# Shaping a nanobody against a Nitrosopumilus response regulator

The target is a response regulator receiver protein from Nitrosopumilus: MGLTVQTCIIVDDDVQITELFSELMSLQGLTVLATGHNGLDAIKLYEKHNPDVVFLDVEMPKLNGIQALKEIKEIDSSANVVIVTGSTSGDIEKQLKENGVTEIVYKPFDIKKIGKIIESLNDTVSIYQ

The starting binder is a nanobody: QVQLVESGGGVVQPGRSLRLSCAASGFIFRRYVMGWYRQAPGKQRELVASIVGFPGRTYYADSVKGRFTISRDNSKNTMYLQMNSLKPEDTAVYYCAKGQRYRYRIIFDVWGQGTQVTVSS

A model of the two together, with the target as the first chain:
């Protein structure tokens, strides 16, 4: 049972959420390389740590999660960015999809659903022809 | 405009080596996944290897693992495929491709014109 996704960063402005989510990711076998608390942290930590996946909240100070997603994709168009959020509108979901989000996960977390998402991140490359 | 130009193909005997190069222009090279595909006569194109721009993680098809090595030099906008221990079944046109993630998948949407590799006695 080999997972190719091994490392992550977690960015949410709530320290208790980053601590809880870090424990959940460790249970899934991922190494949490760092945590951050705003969109600017997300960009800096992405460049510094080269994580396999970014877990990113939408509503954060300084730079929100939509803008952070956009900036990360401009660094690395293959980036796996999973938005983890309490709720969202149809407009916010549209903006996330337009900016190349991999998946949206809603709080509170279901560990089985998170496990399935991590398995899906190991999917094969699609050929465009 | 995006351009991918392959070079380094040729005719070699089994067991020998070749190194393919792909020169890229018209986009921010380090931002994108690059890949090598091959197409043998009468077959569909298949992914041989790929490499992300940052930090450079690689993927290999099982048929080439241990024999082929993909690499990239982001300062030269060039990707390489070192092909060792070549076999007749490696005979194909090899294509350089540029890709990016769409949700759970990497999609390759720009292709070079290809370079022929022929492995025969």
């Amino acid at each position: 049972m080999g997972l190719t996704v091994q490392t992550c960063i977690i960015v949410d402005d709530d320290v208790q959420i980053t601590e809880l989510f870090s424990e959940l990711m460790s249970l899934q076998g991922l190494t949490v390389l760092a945590t951050g608390h705003n969109g600017l942290d997300a960009i800096k930590l992405y460049e510094k740590h080269n994580p396999d996946v970014v877990f990113l909240d939408v509503e954060m100070p300084k730079l929100n999660g939509i803008q952070a997603l956009k900036e990360i994709k401009e660094i690395d168009s293959s980036a796996n960015v999973v938005i983890v959020t309490g709720s969202t509108s149809g407009d916010i979901e549209k903006q996330l999809k337009e900016n190349g989000v991999t998946e949206i996960v809603y709080k509170p977390f279901d560990i089985k659903k998170i496990g399935k998402i991590i398995e899906s991140l190991n999917d094969t490359v699609s050929i465009y022809q | 405009q995006v351009q991918l130009v392959e070079s380094g193909g040729g005719v070699v005997q089994p067991g020998r080596s070749l190194r393919l190069s792909c020169a890229a222009s018209g986009f921010i090279f380090r931002r994108y996944v690059m890949g090598w595909y091959r197409q043998a006569p009468g077959k569909q194109r298949e992914l041989v290897a790929s490499i992300v721009g940052f930090p450079g993680r690689t993927y290999y098809a099982d048929s080439v693992k241990g024999r082929f090595t993909i690499s990239r030099d982001n300062s030269k906008n060039t990707m390489y495929l070192q092909m060792n221990s070549l076999k007749p079944e490696d005979t194909a046109v090899y294509y350089c491709a540029k890709g990016q993630r769409y949700r759970y998948r990497i999609i390759f949407d720009v292709w070079g014109q290809g370079t022929q590799v022929t492995v025969s006695s």

Numbering runs sequentially along each chain, not by an antibody scheme. The binder's CDR1 loop lies against target Glu74 and Ser77, and CDR2 faces target Tyr46, Asn50 and Asp52. CDR3 stretches from the target's Ser77 loop, past its Glu103 strand, to its C-terminal end.

All structures and binding effects here are computed, not measured, and may be mistaken. Each round modifies the current lead, the best design so far.

## CDR2 and the Ser77 loop

Binder Phe54 rests against target Tyr46, Glu47 and Asn50. Does F54L enhance predicted affinity over the start? Yes, and it becomes the current lead. Leu54 keeps target Tyr46 and Asn50, while binder Pro55 trades its packing for a backbone hydrogen bond to that asparagine. The smaller side chain may let the loop settle more comfortably.

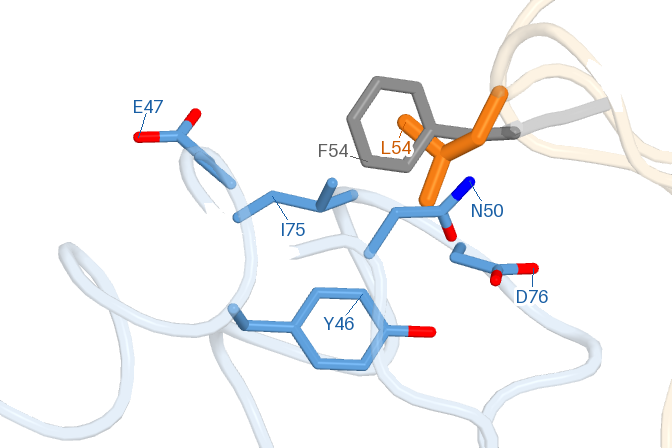
F54L beside target Tyr46, Glu47 and Asn50, with the old side chain gray, the new one orange and target residues blue. Only one of the repeated predictions is pictured each time, with dashes for its possible hydrogen bonds; the discussion ignores those that don't recur across predictions.

Binder Tyr32 leans on target Ser77, which binder Gly99 grazes, and binder Ile106 meets target Ser78 and Ile127. Do Y32R, G99S and I106K make a tighter or a looser predicted binder? Far looser, with no reliable placement on the target. Added charge or crowding could be responsible, but the three replacements cannot be separated.

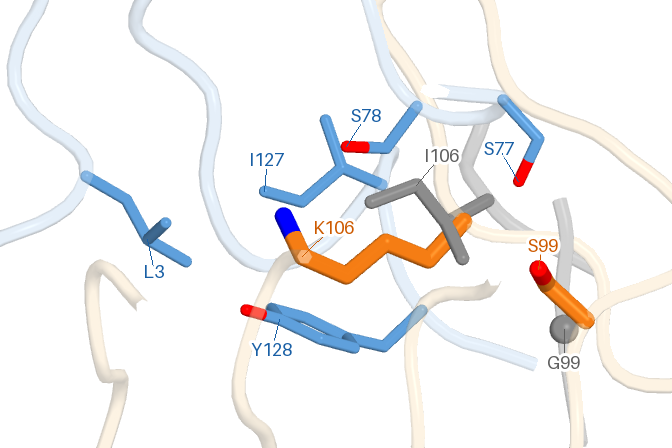
I106K and G99S, laid onto the earlier pose, near target Ser77, Ser78 and Ile127.

Binder Pro55 hydrogen-bonds to target Asn50, binder Arg57 engages target Asn50, Pro51 and Asp52, and binder Thr58 brushes target Leu3. With P55T, R57K and T58N, is the nanobody expected to hold on as well? Yes, and even better, so all three carry forward. Thr55 lies against target Asn50, Lys57 keeps the salt bridge to target Asp52, and Asn58 skims the target's N-terminus. These contacts do not readily explain the gain.

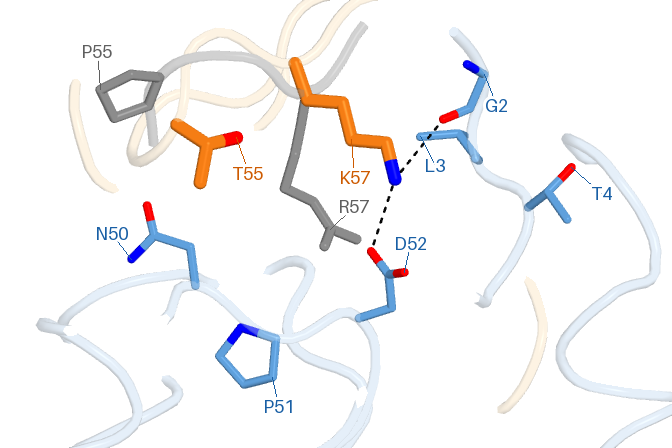
R57K and P55T facing target Asn50, Pro51 and Asp52.

## The acidic sites and their neighbors

Binder Lys57 and Arg103 form salt bridges with target Asp52 and Glu103, respectively, while binder Gln100 touches target Ser77. Are K57R, Q100M and R103G a predicted improvement? No, a step backward. Arg57 and Met100 keep the same partners, and Gly103 exchanges its salt bridge for a backbone hydrogen bond with target Val101. New bonds to target Lys73 and Ser77 appear too, so added hydrogen bonds guarantee nothing. No single replacement can be blamed.

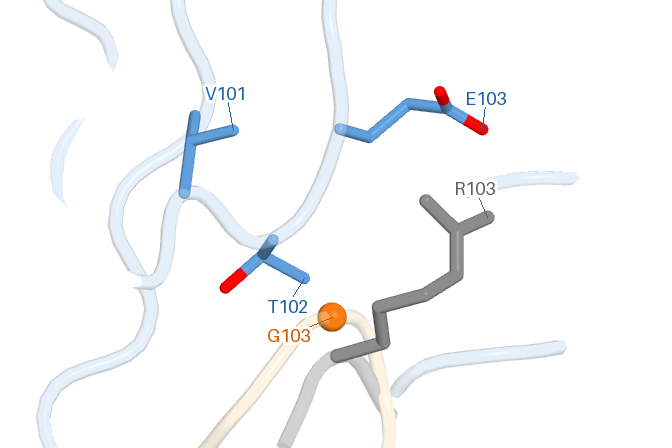
R103G beside target Val101, Thr102 and Glu103.

Binder Lys57 pairs with target Asp52, binder Gly99 sits near target Ser77, and binder Arg101 hydrogen-bonds to target Ser77, Ser78 and Asn80. Do K57E, G99S and R101Y enhance computed affinity? No, it is greatly diminished, and no convincing complex forms. Glutamate would probably repel the target's aspartate, and tyrosine may not reproduce arginine's bonds, though serine could also contribute.

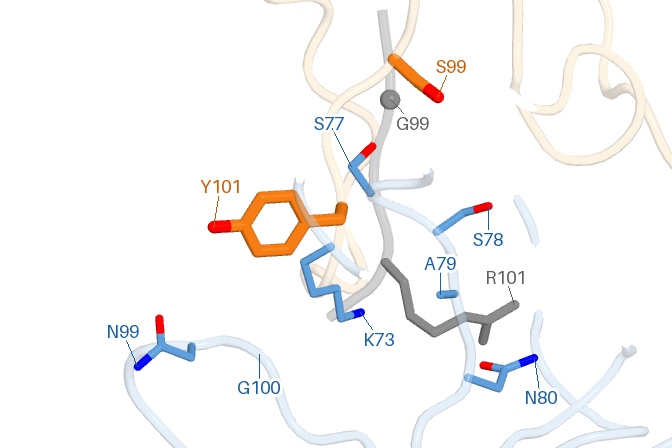
R101Y and G99S near target Ser77, Ser78 and Asn80.

Binder Tyr104 nestles among target Thr102, Glu103, Ser120 and Leu121. Is Y104T predicted to bind more tightly or more loosely? Much more loosely, and its position on the target becomes uncertain. Threonine is probably too short to span the space between strand and helix that the ring covers.

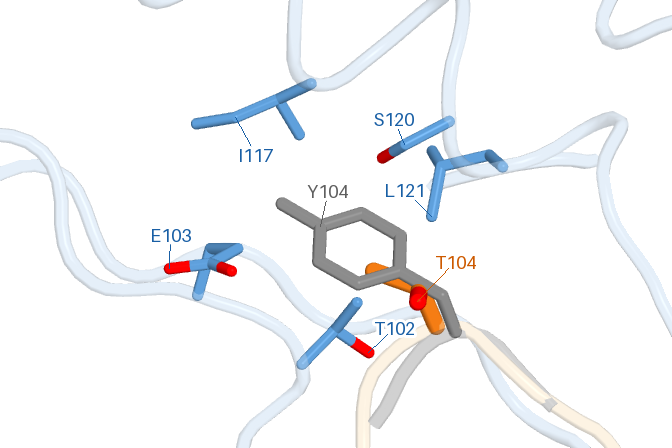
Y104T among target Thr102, Glu103, Ser120 and Leu121.

Binder Asn58 only skims target Met1 and Gly2. Does N58V hold on as well in the prediction? Yes, and better, making it the current lead. Val58 has no lasting contact with the target, so the interface offers no direct explanation. Valine favors extended backbones and might steady this end of CDR2.

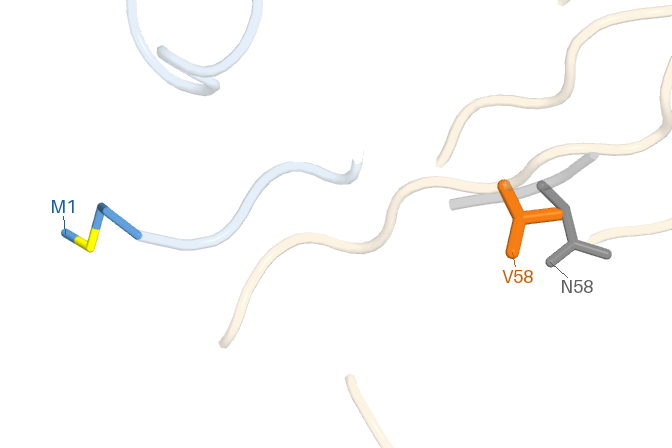
N58V with target Met1.

Binder Lys57 and Arg103 still pair with target Asp52 and Glu103, while binder Val58 stands clear. Would you expect K57R, V58T and R103G to improve on the current lead? The prediction is a step backward. Arg57 keeps its salt bridge and reaches target Leu3, which Thr58 grazes, while Gly103 loses its ionic partner. Giving up valine may matter, considering the previous round, but it is not isolated here.

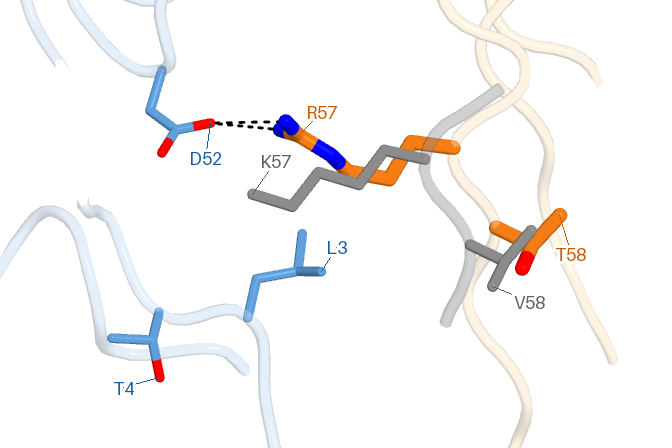
K57R and V58T beside target Leu3, Thr4 and Asp52.

## CDR3 along the strand and tail

Binder Tyr104 spans the target's strand and helix, bonding to its Glu103, and binder Arg105 and Phe108 touch target Ser126 and Tyr128. Do Y104L, R105Y and F108Y enhance modelled affinity? No, it falls sharply. Leu104 retains only target Ser120 among its old partners. New backbone bonds form along the target's tail, but binder Leu47 and Ser50 lose target Tyr128. The tail seems to rearrange at the expense of more useful contacts.

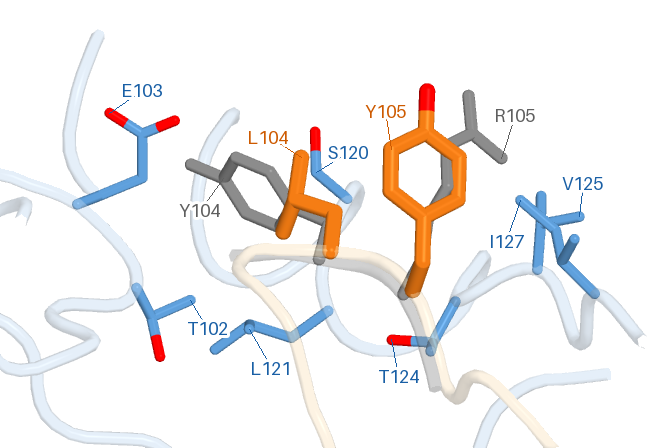
Y104L and R105Y near target Glu103, Ser120, Val125 and Ile127.

Binder Arg103 has its salt bridge to target Glu103. Is R103G alone tighter or looser? Neither: predicted affinity about matches the current lead, which stays. Gly103 merely brushes target Gly100, Val101 and Thr102. The bridge appears dispensable, as solvent-exposed ones often are, which points to the accompanying replacements, or their combination, in the earlier setbacks with R103G.

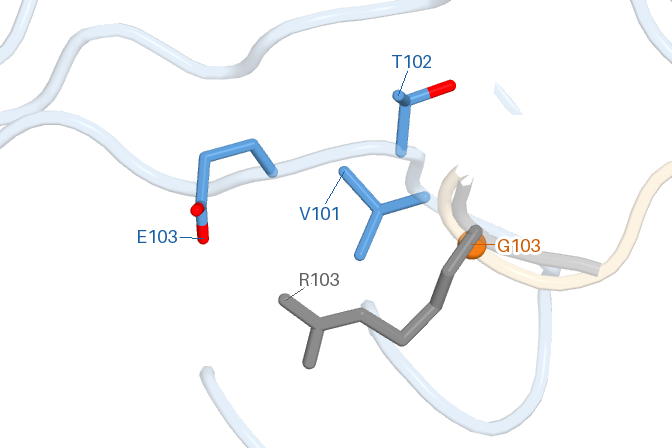
R103G alone, facing target Val101, Thr102 and Glu103.

## Around Asp52 and Tyr128

Binder Thr55 rests on target Asn50, and binder Lys57 and Arg103 pair with target Asp52 and Glu103. With T55K, K57R and R103G, is the predicted hold as good? Yes, and even better, so this becomes the current lead. Lys55 and Arg57 both form salt bridges to target Asp52 and bond to the backbones of target Asn50 and Thr4, respectively. Gly103 makes only glancing contact. Since K57R and R103G also occur together in poorer variants, Lys55 is a plausible contributor, though it is not tested alone.

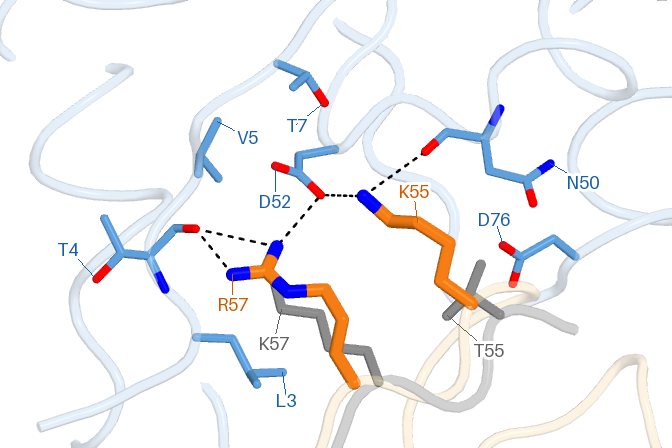
K57R and T55K around target Leu3, Thr4, Asn50 and Asp52.

Binder Phe108 presses against target Tyr128. Is F108Y predicted to be an improvement? No, a large step backward. Tyr108 just grazes target Ile127 and Gln129, and binder Ser50 and Ile106 also lose their packing against target Tyr128. The added hydroxyl probably disturbs the snug cluster around that ring.

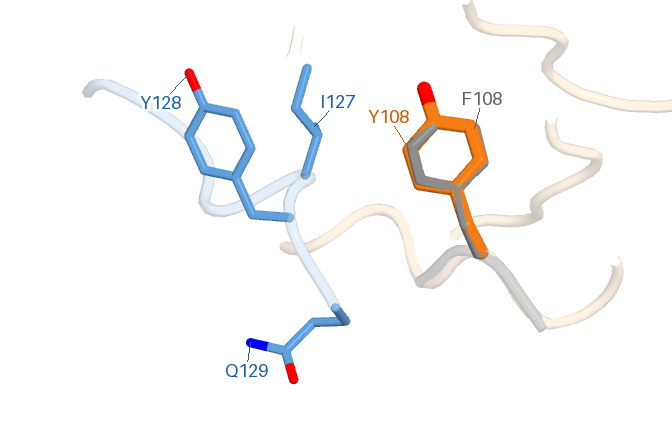
F108Y beside target Ile127, Tyr128 and Gln129.

The backbone of binder Gly53 bonds to target Ser78, while binder Val58 and Gly103 lightly touch the target near its Leu3 and Val101. Do G53R, V58I and G103A enhance predicted affinity? No, it is much diminished. Arg53 gains target Asn50 and a salt bridge to target Asp76, but binder Leu54 loses target Ile75 and Asp76. Ile58 and Ala103 remain marginal. Arginine's bulk may displace the loop, although the other replacements could share the blame.

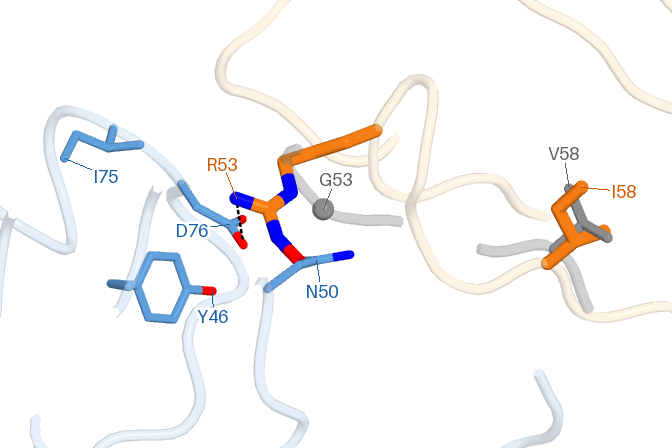
G53R and V58I, with the old binder laid onto the new pose, and target Asn50, Ile75 and Asp76.

Binder Arg57 engages target Leu3, Thr4 and Asp52, while binder Gly103 and Arg105 skim the target's strand and tail. Do R57H, G103P and R105I tighten or loosen computed binding? They loosen it greatly, leaving no trustworthy arrangement. Histidine is short and mostly neutral, and proline restricts the backbone, so either is a reasonable suspect.

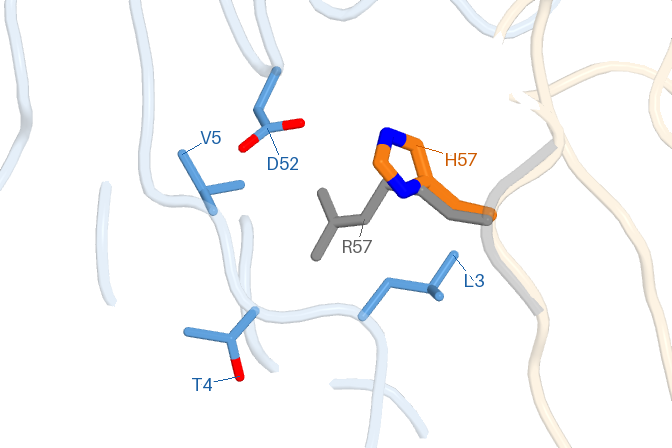
R57H, laid onto the earlier pose, near target Leu3, Thr4 and Asp52.

Binder Ile106 lies along target Ile127 and Tyr128, pairing backbones with the former. Is I106Y expected to hold on as well? No, far less well. Tyr106 keeps those contacts, and binder Tyr102 even gains target Gly100, so the contacts leave the loss unexplained. Perhaps the ring fits less easily than a compact branched side chain.

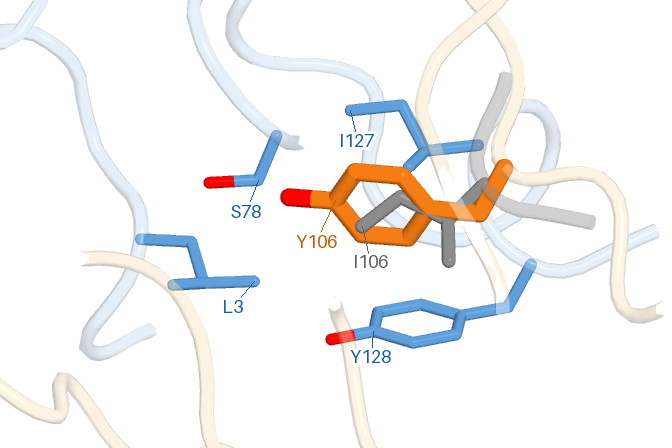
I106Y near target Ser78, Ile127 and Tyr128.

Binder Lys55 meets target Asn50 and Asp52. Does K55R count as a predicted improvement? No, it is roughly equal, and lysine stays. Arg55 makes the same contacts, although binder Leu54 slips from target Ile75 and loses its bond to target Asp76. Either long, positive side chain seems to serve.

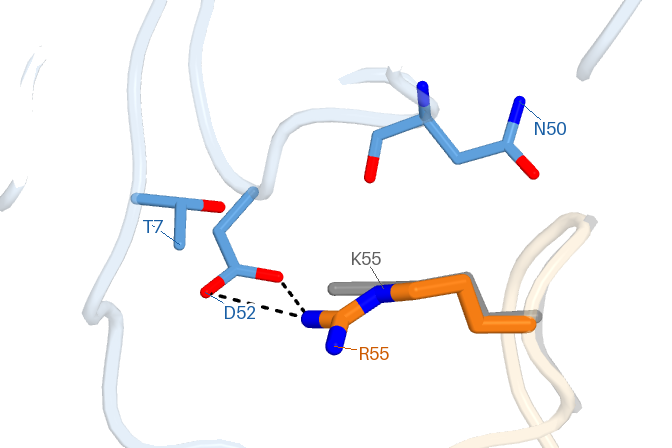
K55R facing target Thr7, Asn50 and Asp52.

Binder Ser50 touches and hydrogen-bonds to target Tyr128. Does S50D enhance modelled affinity? No, it drops steeply. Asp50 preserves both interactions, but binder Phe108 loses the target's ring. Burying a charge beside this largely nonpolar cluster is probably costly.

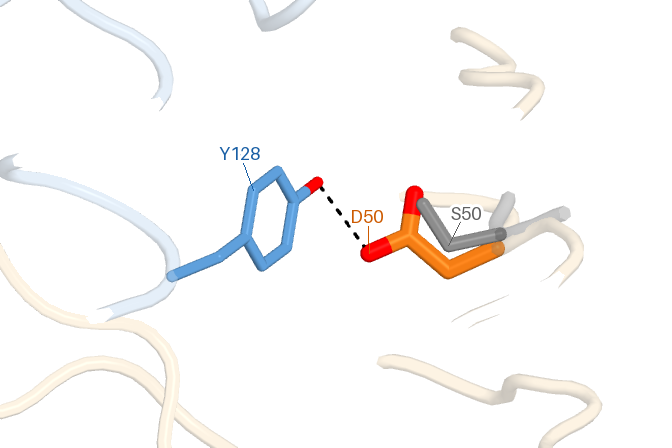
S50D beside target Tyr128.

Binder Leu54 sits among target Tyr46, Asn50, Ile75 and Asp76, binder Lys55 pairs with target Asp52, and binder Gly99 grazes target Ser77. Do L54R, K55L and G99T give tighter or looser predicted binding? Far looser, with no dependable complex. Charge replaces a nonpolar contact, a salt-bridging group disappears, and threonine may crowd the target's loop. Any of these could contribute.

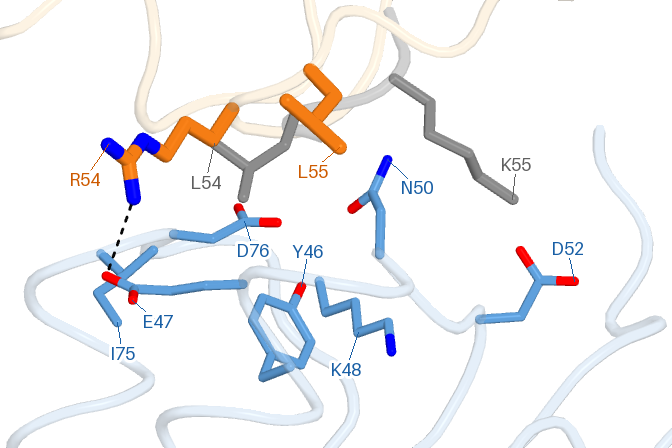
L54R and K55L near target Tyr46, Asn50, Asp52 and Ile75.

## The whole interface

The best design is the one formed by T55K, K57R and R103G, and it is predicted to bind far better than the start. Its net replacements are F54L, P55K, T58V and R103G, with position 57 back at arginine.

Its sequence is: QVQLVESGGGVVQPGRSLRLSCAASGFIFRRYVMGWYRQAPGKQRELVASIVGLKGRVYYADSVKGRFTISRDNSKNTMYLQMNSLKPEDTAVYYCAKGQRYGYRIIFDVWGQGTQVTVSS

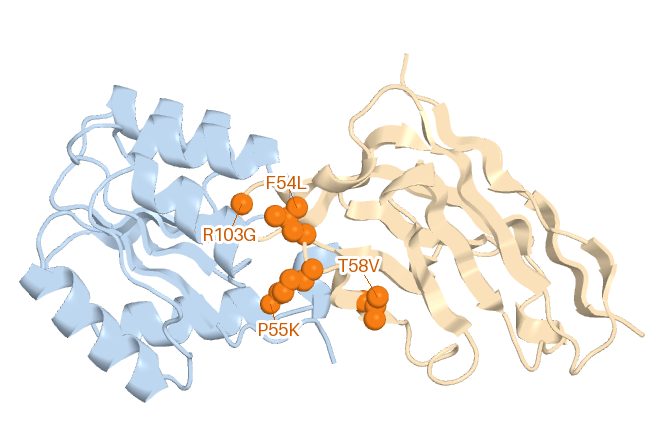
The final complex, with the target pale blue, the binder pale orange and side chains that differ from the start as orange spheres.

So what does this target want? In CDR2, the predictions favor leucine at 54 against target Tyr46 and Ile75, and long, positive side chains at 55 and 57 around target Asp52. Valine suits binder position 58 despite scarcely meeting the target.

In CDR3, they favor Tyr104 across the target's strand and helix, whereas position 103 can do without its charge. Target Tyr128 is best enclosed by the binder's small, neutral Ser50, branched Ile106 and nonpolar Phe108. Binder Arg31 and Arg101 hydrogen-bond to the target's Ser77 loop, though neither is tested alone.

The predictions argue against shrinking binder Tyr104, putting an acid at 50, or placing tyrosine at 106 or 108. Keeping binder Gly53 and Gly99 also looks prudent: every variant that replaces either is predicted to bind far worse, although each carries other replacements too.